# Antibody variants against a bacterial glutaredoxin domain

A lysine on a loop of the target, a bacterial glutaredoxin domain-containing protein, sat where the heavy and light chains of an antibody Fv met.

Target sequence: MDKVLIFGKDDCPYTSGAREDYIGRGIPFEYINVKKSKDGMKKMLEYSGGRREVPVIVEGKKITVGFGGGT

Starting antibody: VH: EVQLVQSGAEVKKPGSSVKVSCKASGYTFIYNAISWVRQAPGQGLEWMGEINLILRKAYYAQKFQGRVTITADESTSTAYMELSSLRSEDTAVYYCARVPVLATHLDYWGQGTLVTVSS VL: NFMLTQPHSVSESPGKTVTISCTRSSGSITSEPVQWYQQRPGSAPTTVIYRYSERASGVPDRFSGSIDSSSNSASLTISGLKTEDEADYYCQSLDISVSSSVFGGGTKLTVL

Predicted complex (target, then binder):
Amino acid sequence: MDKVLIFGKDDCPYTSGAREDYIGRGIPFEYINVKKSKDGMKKMLEYSGGRREVPVIVEGKKITVGFGGGT
Amino acid sequence: EVQLVQSGAEVKKPGSSVKVSCKASGYTFIYNAISWVRQAPGQGLEWMGEINLILRKAYYAQKFQGRVTITADESTSTAYMELSSLRSEDTAVYYCARVPVLATHLDYWGQGTLVTVSS
Amino acid sequence: NFMLTQPHSVSESPGKTVTISCTRSSGSITSEPVQWYQQRPGSAPTTVIYRYSERASGVPDRFSGSIDSSSNSASLTISGLKTEDEADYYCQSLDISVSSSVFGGGTKLTVL
């Protein structure tokens, strides 16, 4: 299974919520701060179909925008 | 209009392989996924696998791991499913279907391809 | 890994209401959206309901979807049954742990 990717921003509470949820479930993930990575922002937009809301979470074949009903 | 047009019916012998094509049109092929689902006569739908062109990766149901290969040709907007080491139990209608970006459902389906495996 | 269990068949008279269940064997029914597909004889499946309760384009409002967390199930409800509703119906959801779509076994709806 490919590693989970979480694209987000440090000051986004829904990004923080996603990271805490994956930590709490013991699921390893890579966090990509899109404010600090031009390539990370570009990849996030490719996965989200152009949506700029964070977090964008890639888990296996599933791509979602938001966490807990919010961005 | 979104369309998925599949290759024609095939009759195969046990032990051989079949490769079914699925030509997509009416949407941006590389920003979506194509799932493959089969249905044996009188039976239910069985998911085989999927190619996700956003992630550039194929996913396979455990049952078919090692026998199925799912690929795509972006220049022709065509997905392919190849099933090897065919058995009579593989006689089925094989469907391709689109999985839209950010979705988990199959919103448009091809017309189906009957593959008959007989000795 | 989980299974989705549907009744093998259901029947009801025209004008009446039928409900088709889809019960998840492990993990919560709310973990991943549930979709419903209709397949008429000799035809490819078509989407009726996605994300538990959203009707696909062109689907009459007499088709509806719901969930019941206490029985760990989703349901497709068809009111005002018509003979054209006679078909096989499948539920489907994602098993994220293995990146696989899971279909229920299917339900044959007969309209008597």

With each chain numbered sequentially, that lysine was target K61, with K62 beside it and a hydrophobic patch around Y47 and I63 nearby. All structures and effects here were computed, and none was confirmed by experiment. Each design was built on the best one so far, the baseline, and compared with it.

## Heavy-chain L102W + light-chain I96Y

Heavy-chain L102 in CDR-H3 rested against target S48, I63 and V65, and light-chain I96 in CDR-L3 against target E59 and K62. With these swaps, the antibody was predicted to grip far worse. No reliable pose emerged, possibly because one or both rings were too bulky.

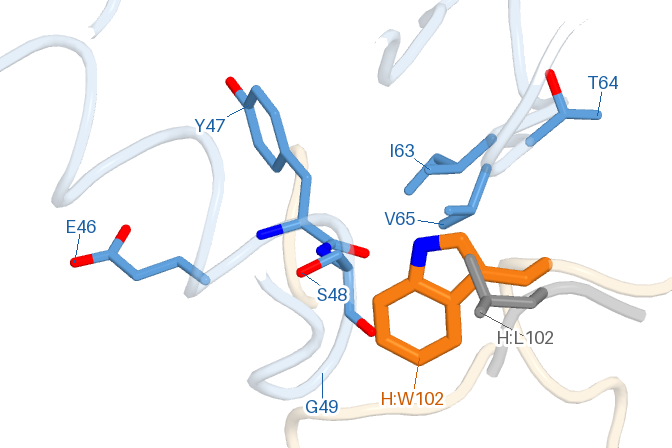
Heavy-chain L102W laid onto the baseline pose near target S48, I63 and V65, with the old side chain gray, the new one orange and target residues blue. In every panel, a dashed line is a polar contact in that particular model; the text counts only contacts that most of the models share.

## Heavy-chain L55D + K57N

In CDR-H2, L55 touched target Y47, K61 and I63, while K57 formed a salt bridge with target D2. The variant was expected to be much less able to bind. It could not be placed with confidence; putting a charge on the hydrophobic patch and removing an ion pair were both plausible causes.

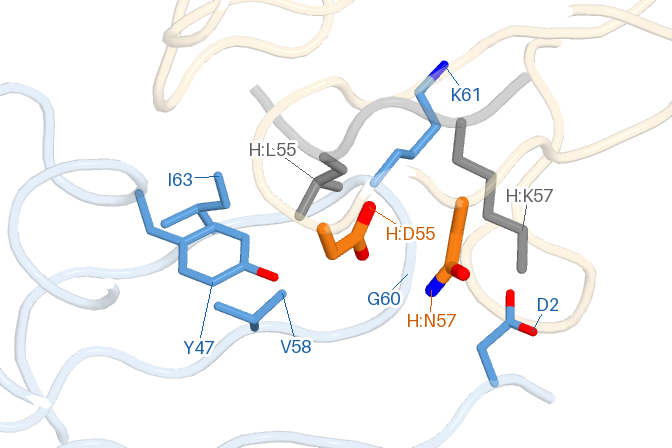
Heavy-chain L55D + K57N with target D2, Y47, K61 and I63.

## Heavy-chain I54V + light-chain E32D

Heavy-chain I54 in CDR-H2 lay on target Y47 and I63, and light-chain E32 in CDR-L1 paired with target K62. The modelled complex bound far less tightly than the baseline. Its geometry was uncertain, though the shorter aspartate may have struggled to reach the lysine.

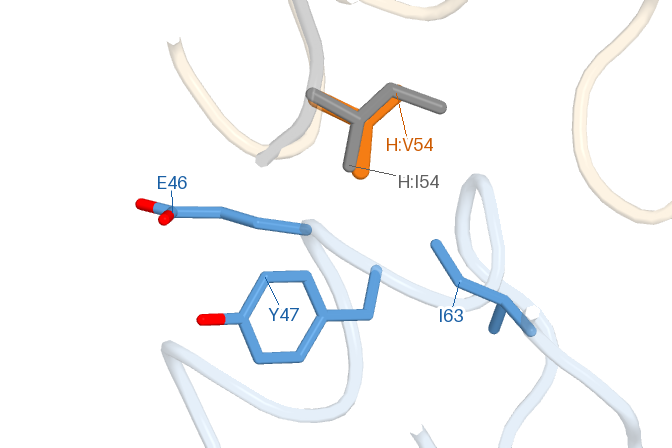
Heavy-chain I54V beside target E46, Y47 and I63.

## Heavy-chain I54S + light-chain V98M

Serine replaced the heavy-chain isoleucine on target Y47 and I63, and methionine replaced a CDR-L3 valine that grazed target M1. Predicted binding was about as strong as before. The serine kept Y47 and hydrogen-bonded to the target E46 backbone, while the methionine found no lasting partner. Heavy-chain Y31 picked up target G49 and light-chain S99 let go of target K61, so gains and losses may have cancelled.

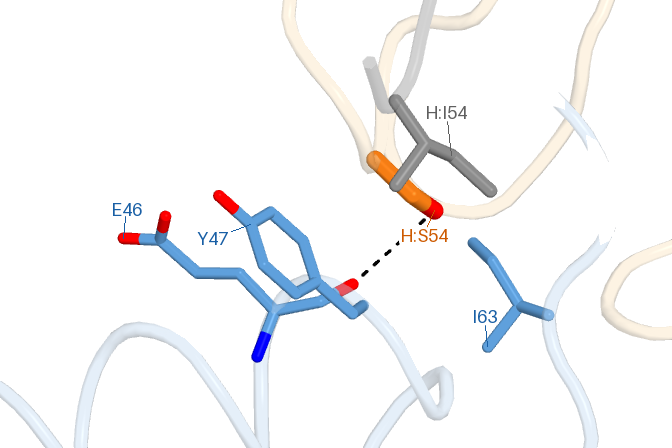
Heavy-chain I54S beside target E46, Y47 and I63.

## Heavy-chain N52V + L102T

N52 in CDR-H2 only brushed target K61, whereas L102 covered target S48, I63 and V65. With both swaps, the computed grip was about the same. The valine stayed marginal, and the threonine kept only V65. New contacts perhaps compensated: heavy-chain I54 met target E46, and heavy-chain Y59 hydrogen-bonded to target D2.

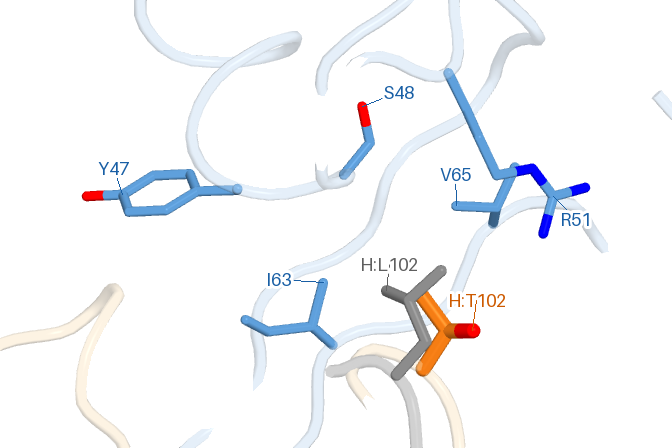
Heavy-chain L102T with target S48, I63 and V65.

## Heavy-chain I54F

Phenylalanine took the isoleucine's place against target Y47 and I63. This single swap was predicted to leave the antibody far less able to bind. There was no trustworthy pose, and a rigid ring probably did not fit here.

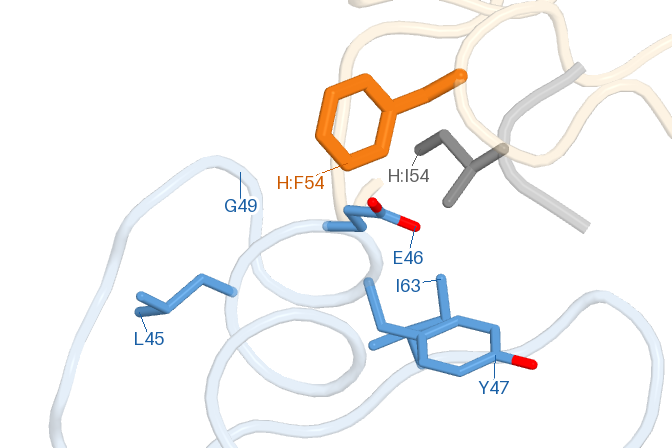
Heavy-chain I54F near target E46, Y47 and I63.

## Heavy-chain I54R + light-chain I96L

The heavy-chain isoleucine had touched target Y47 and I63, and the light-chain one target E59 and K62. The modelled complex held about as tightly as the baseline. Arginine lay along E46 and Y47, and leucine kept both its predecessor's contacts. Flexibility may have let arginine settle where phenylalanine could not.

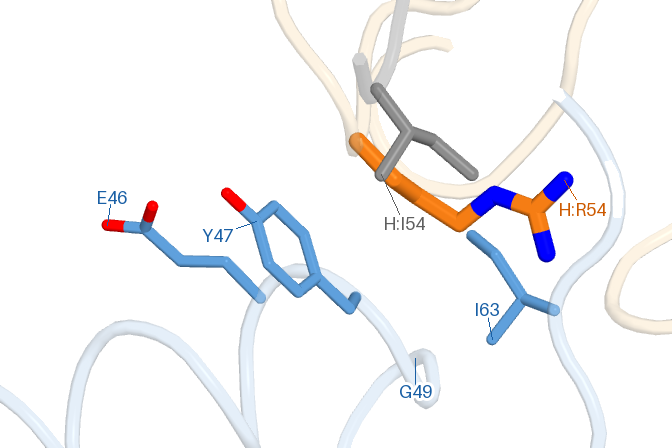
Heavy-chain I54R near target E46, Y47 and I63.

## Heavy-chain I54V + L55I

These neighbours shared target Y47 and I63, with L55 also reaching target K61. So edited, the antibody was expected to bind about as strongly. All those contacts survived, as suited such conservative swaps, and heavy-chain N52 gained a hydrogen bond to the K61 backbone. Tolerance of valine here pointed to light-chain E32D as the likelier cause of the earlier loss.

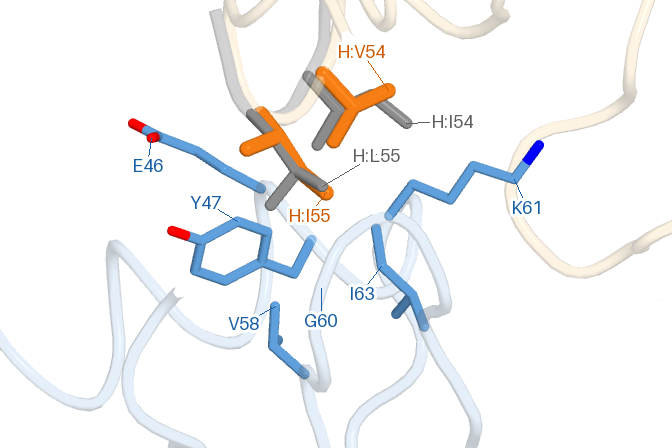
Heavy-chain I54V + L55I with target Y47, K61 and I63.

## Light-chain V98Y

V98 sat at the rim, scarcely meeting target M1. With tyrosine there, the predicted grip was essentially unchanged. The ring made no persistent contact, suggesting that this position contributed little.

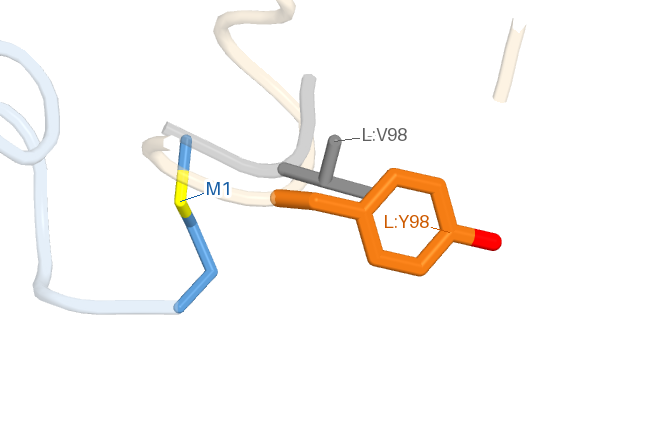
Light-chain V98Y with target M1.

## Heavy-chain E50W + light-chain V98F

Heavy-chain E50 in CDR-H2 formed a salt bridge with target K61, while light-chain V98 skimmed target M1. The variant was computed to be far less able to bind. No dependable pose was found. Since light-chain position 98 had accepted a ring, the likelier cause was trading the lysine's acidic partner for a bulky tryptophan.

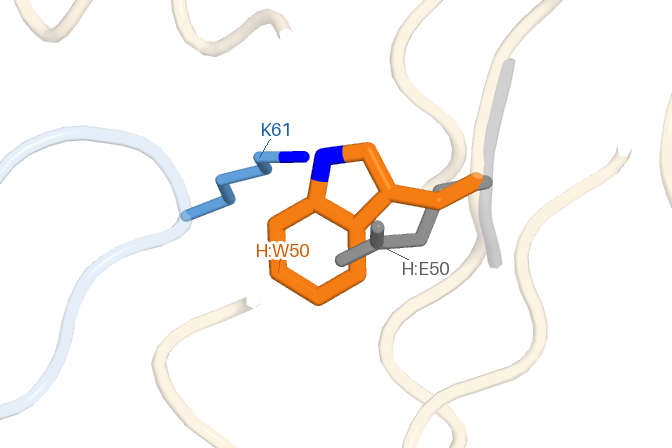
Heavy-chain E50W laid onto the baseline pose beside target K61.

## Light-chain S101D

S101 in CDR-L3 hydrogen-bonded to target K61. The modelled complex bound far more tightly, and this design replaced the starting antibody as the baseline. Aspartate turned the hydrogen bond into a salt bridge. Together with heavy-chain E50, it gave the lysine a carboxylate from each chain, which probably offset the cost of drawing that charge out of water.

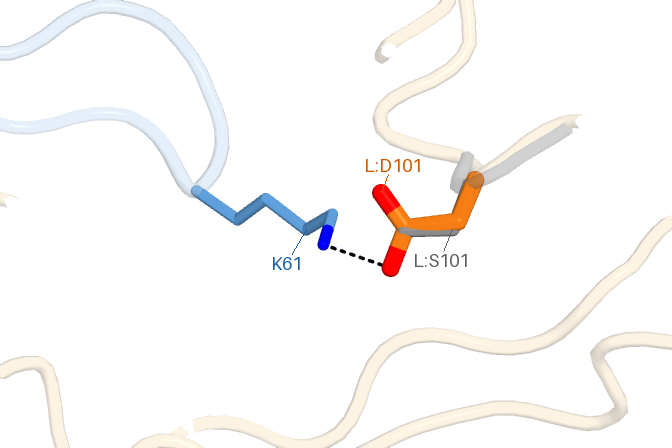
Light-chain S101D beside target K61.

## Heavy-chain I54L + light-chain D101W

Heavy-chain I54 lay on target Y47 and I63, and light-chain D101 held the new bridge to target K61. With both replaced, the antibody was predicted to bind much less strongly. Leucine touched E46 and Y47, tryptophan leaned on K61 without pairing its charge, and light-chain L94 lost that lysine. The missing bridge was the likeliest reason, although the swaps were not separated.

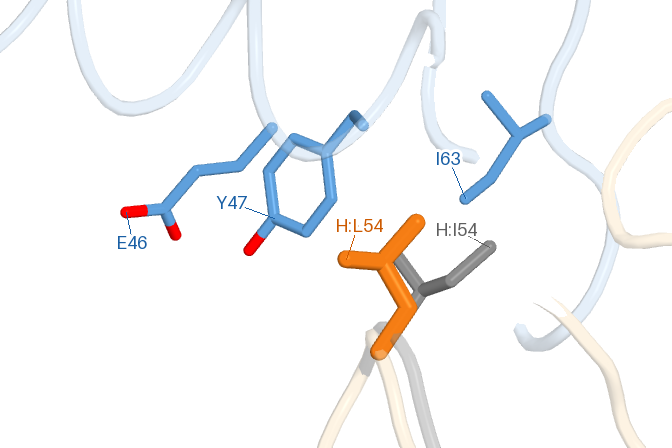
Heavy-chain I54L beside target E46, Y47 and I63.

## Light-chain D101P

Here only the aspartate paired with target K61 changed. With proline, the computed grip was far worse. The pose was unresolved, but proline removed the charge and may also have distorted the loop.

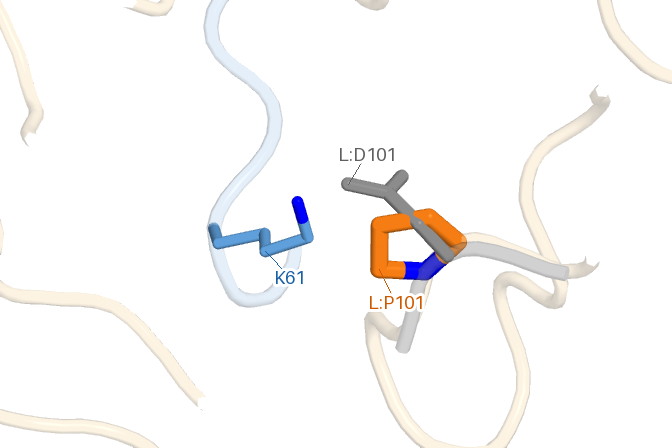
Light-chain D101P laid onto the baseline pose beside target K61.

## Heavy-chain I54V + V101L

I54 contacted target Y47 and I63, while V101 in CDR-H3 just reached Y47. The variant was expected to be better able to bind, and both swaps joined the baseline. The new valine kept only Y47, and the leucine brushed target Y47, S48 and G49. These contacts did not explain the gain or assign it to either swap.

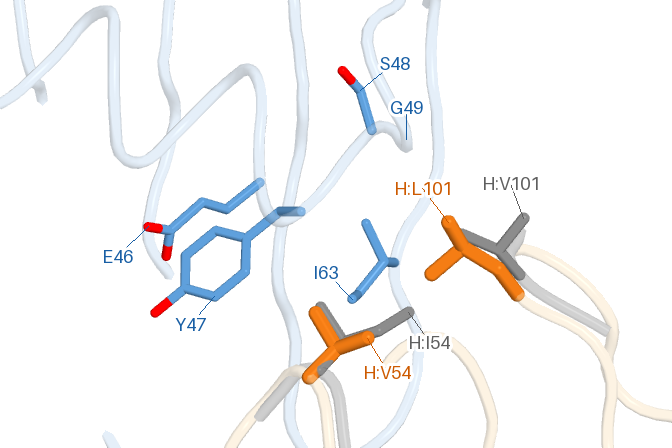
Heavy-chain I54V + V101L with target Y47, S48, G49 and I63.

## Heavy-chain Y31K + N52V

Y31 in CDR-H1 had no stable partner, and N52 grazed target K61. The modelled complex bound more tightly than the baseline, and both swaps were kept. The new lysine and valine only skimmed target G49 and K61, respectively. Heavy-chain L55 gained target V58 and heavy-chain Y59 hydrogen-bonded to target D2, while heavy-chain V54 lost target Y47 and light-chain L94 lost K61. A small reseating may have helped, but neither swap could be credited alone.

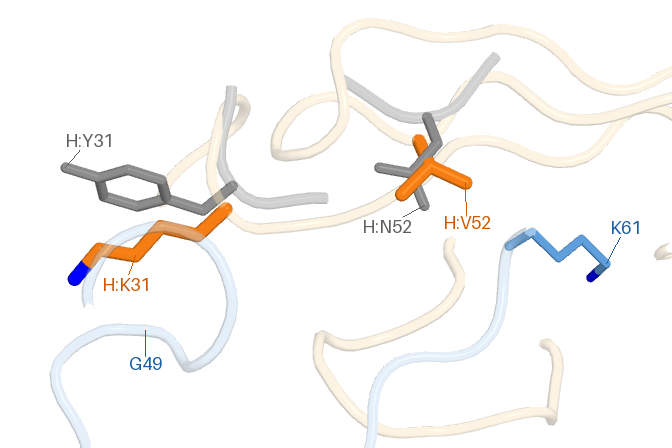
Heavy-chain Y31K + N52V with target G49 and K61.

## Heavy-chain Y31K + N52V + I54V + V101L + light-chain S101D

This combination was the best overall, with a confidently modelled interface and far better predicted binding than the start.

Its sequence: VH: EVQLVQSGAEVKKPGSSVKVSCKASGYTFIKNAISWVRQAPGQGLEWMGEIVLVLRKAYYAQKFQGRVTITADESTSTAYMELSSLRSEDTAVYYCARVPLLATHLDYWGQGTLVTVSS VL: NFMLTQPHSVSESPGKTVTISCTRSSGSITSEPVQWYQQRPGSAPTTVIYRYSERASGVPDRFSGSIDSSSNSASLTISGLKTEDEADYYCQSLDISVSSDVFGGGTKLTVL

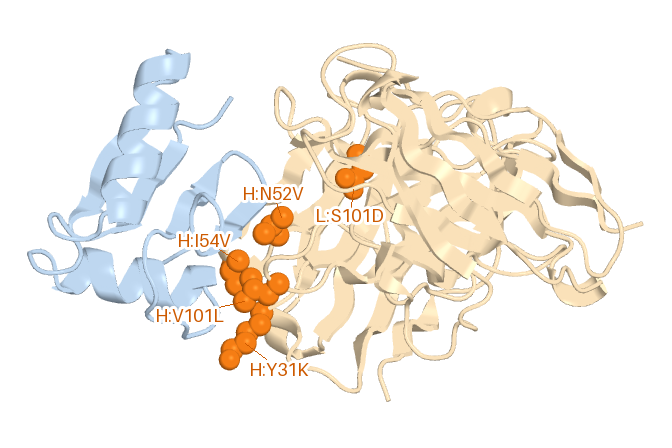
The whole complex, with the target pale blue, the antibody pale orange and side chains that differ from the start as orange spheres.

## What the target wanted

Above all, the predictions favored acids facing the target's loop lysines: heavy-chain E50 and light-chain D101 for K61, and light-chain E32, apparently needing glutamate's reach, for K62. Heavy-chain K57 supplied a positive charge for target D2, while heavy-chain Y59 and light-chain S99 hydrogen-bonded to the backbone of target G60 and K61, respectively.

Around these, they favored medium-sized aliphatic side chains: heavy-chain L55 and L102 over target Y47, V58, I63 and V65, and light-chain L94 and I96 along target K62. Light-chain position 98 was permissive, as was heavy-chain position 54 apart from phenylalanine. Beyond that ring, the clearest thing to avoid was replacing an acidic partner of target K61. Paired swaps also argued, less directly, against a charge on the hydrophobic patch or large rings where the fit was already close.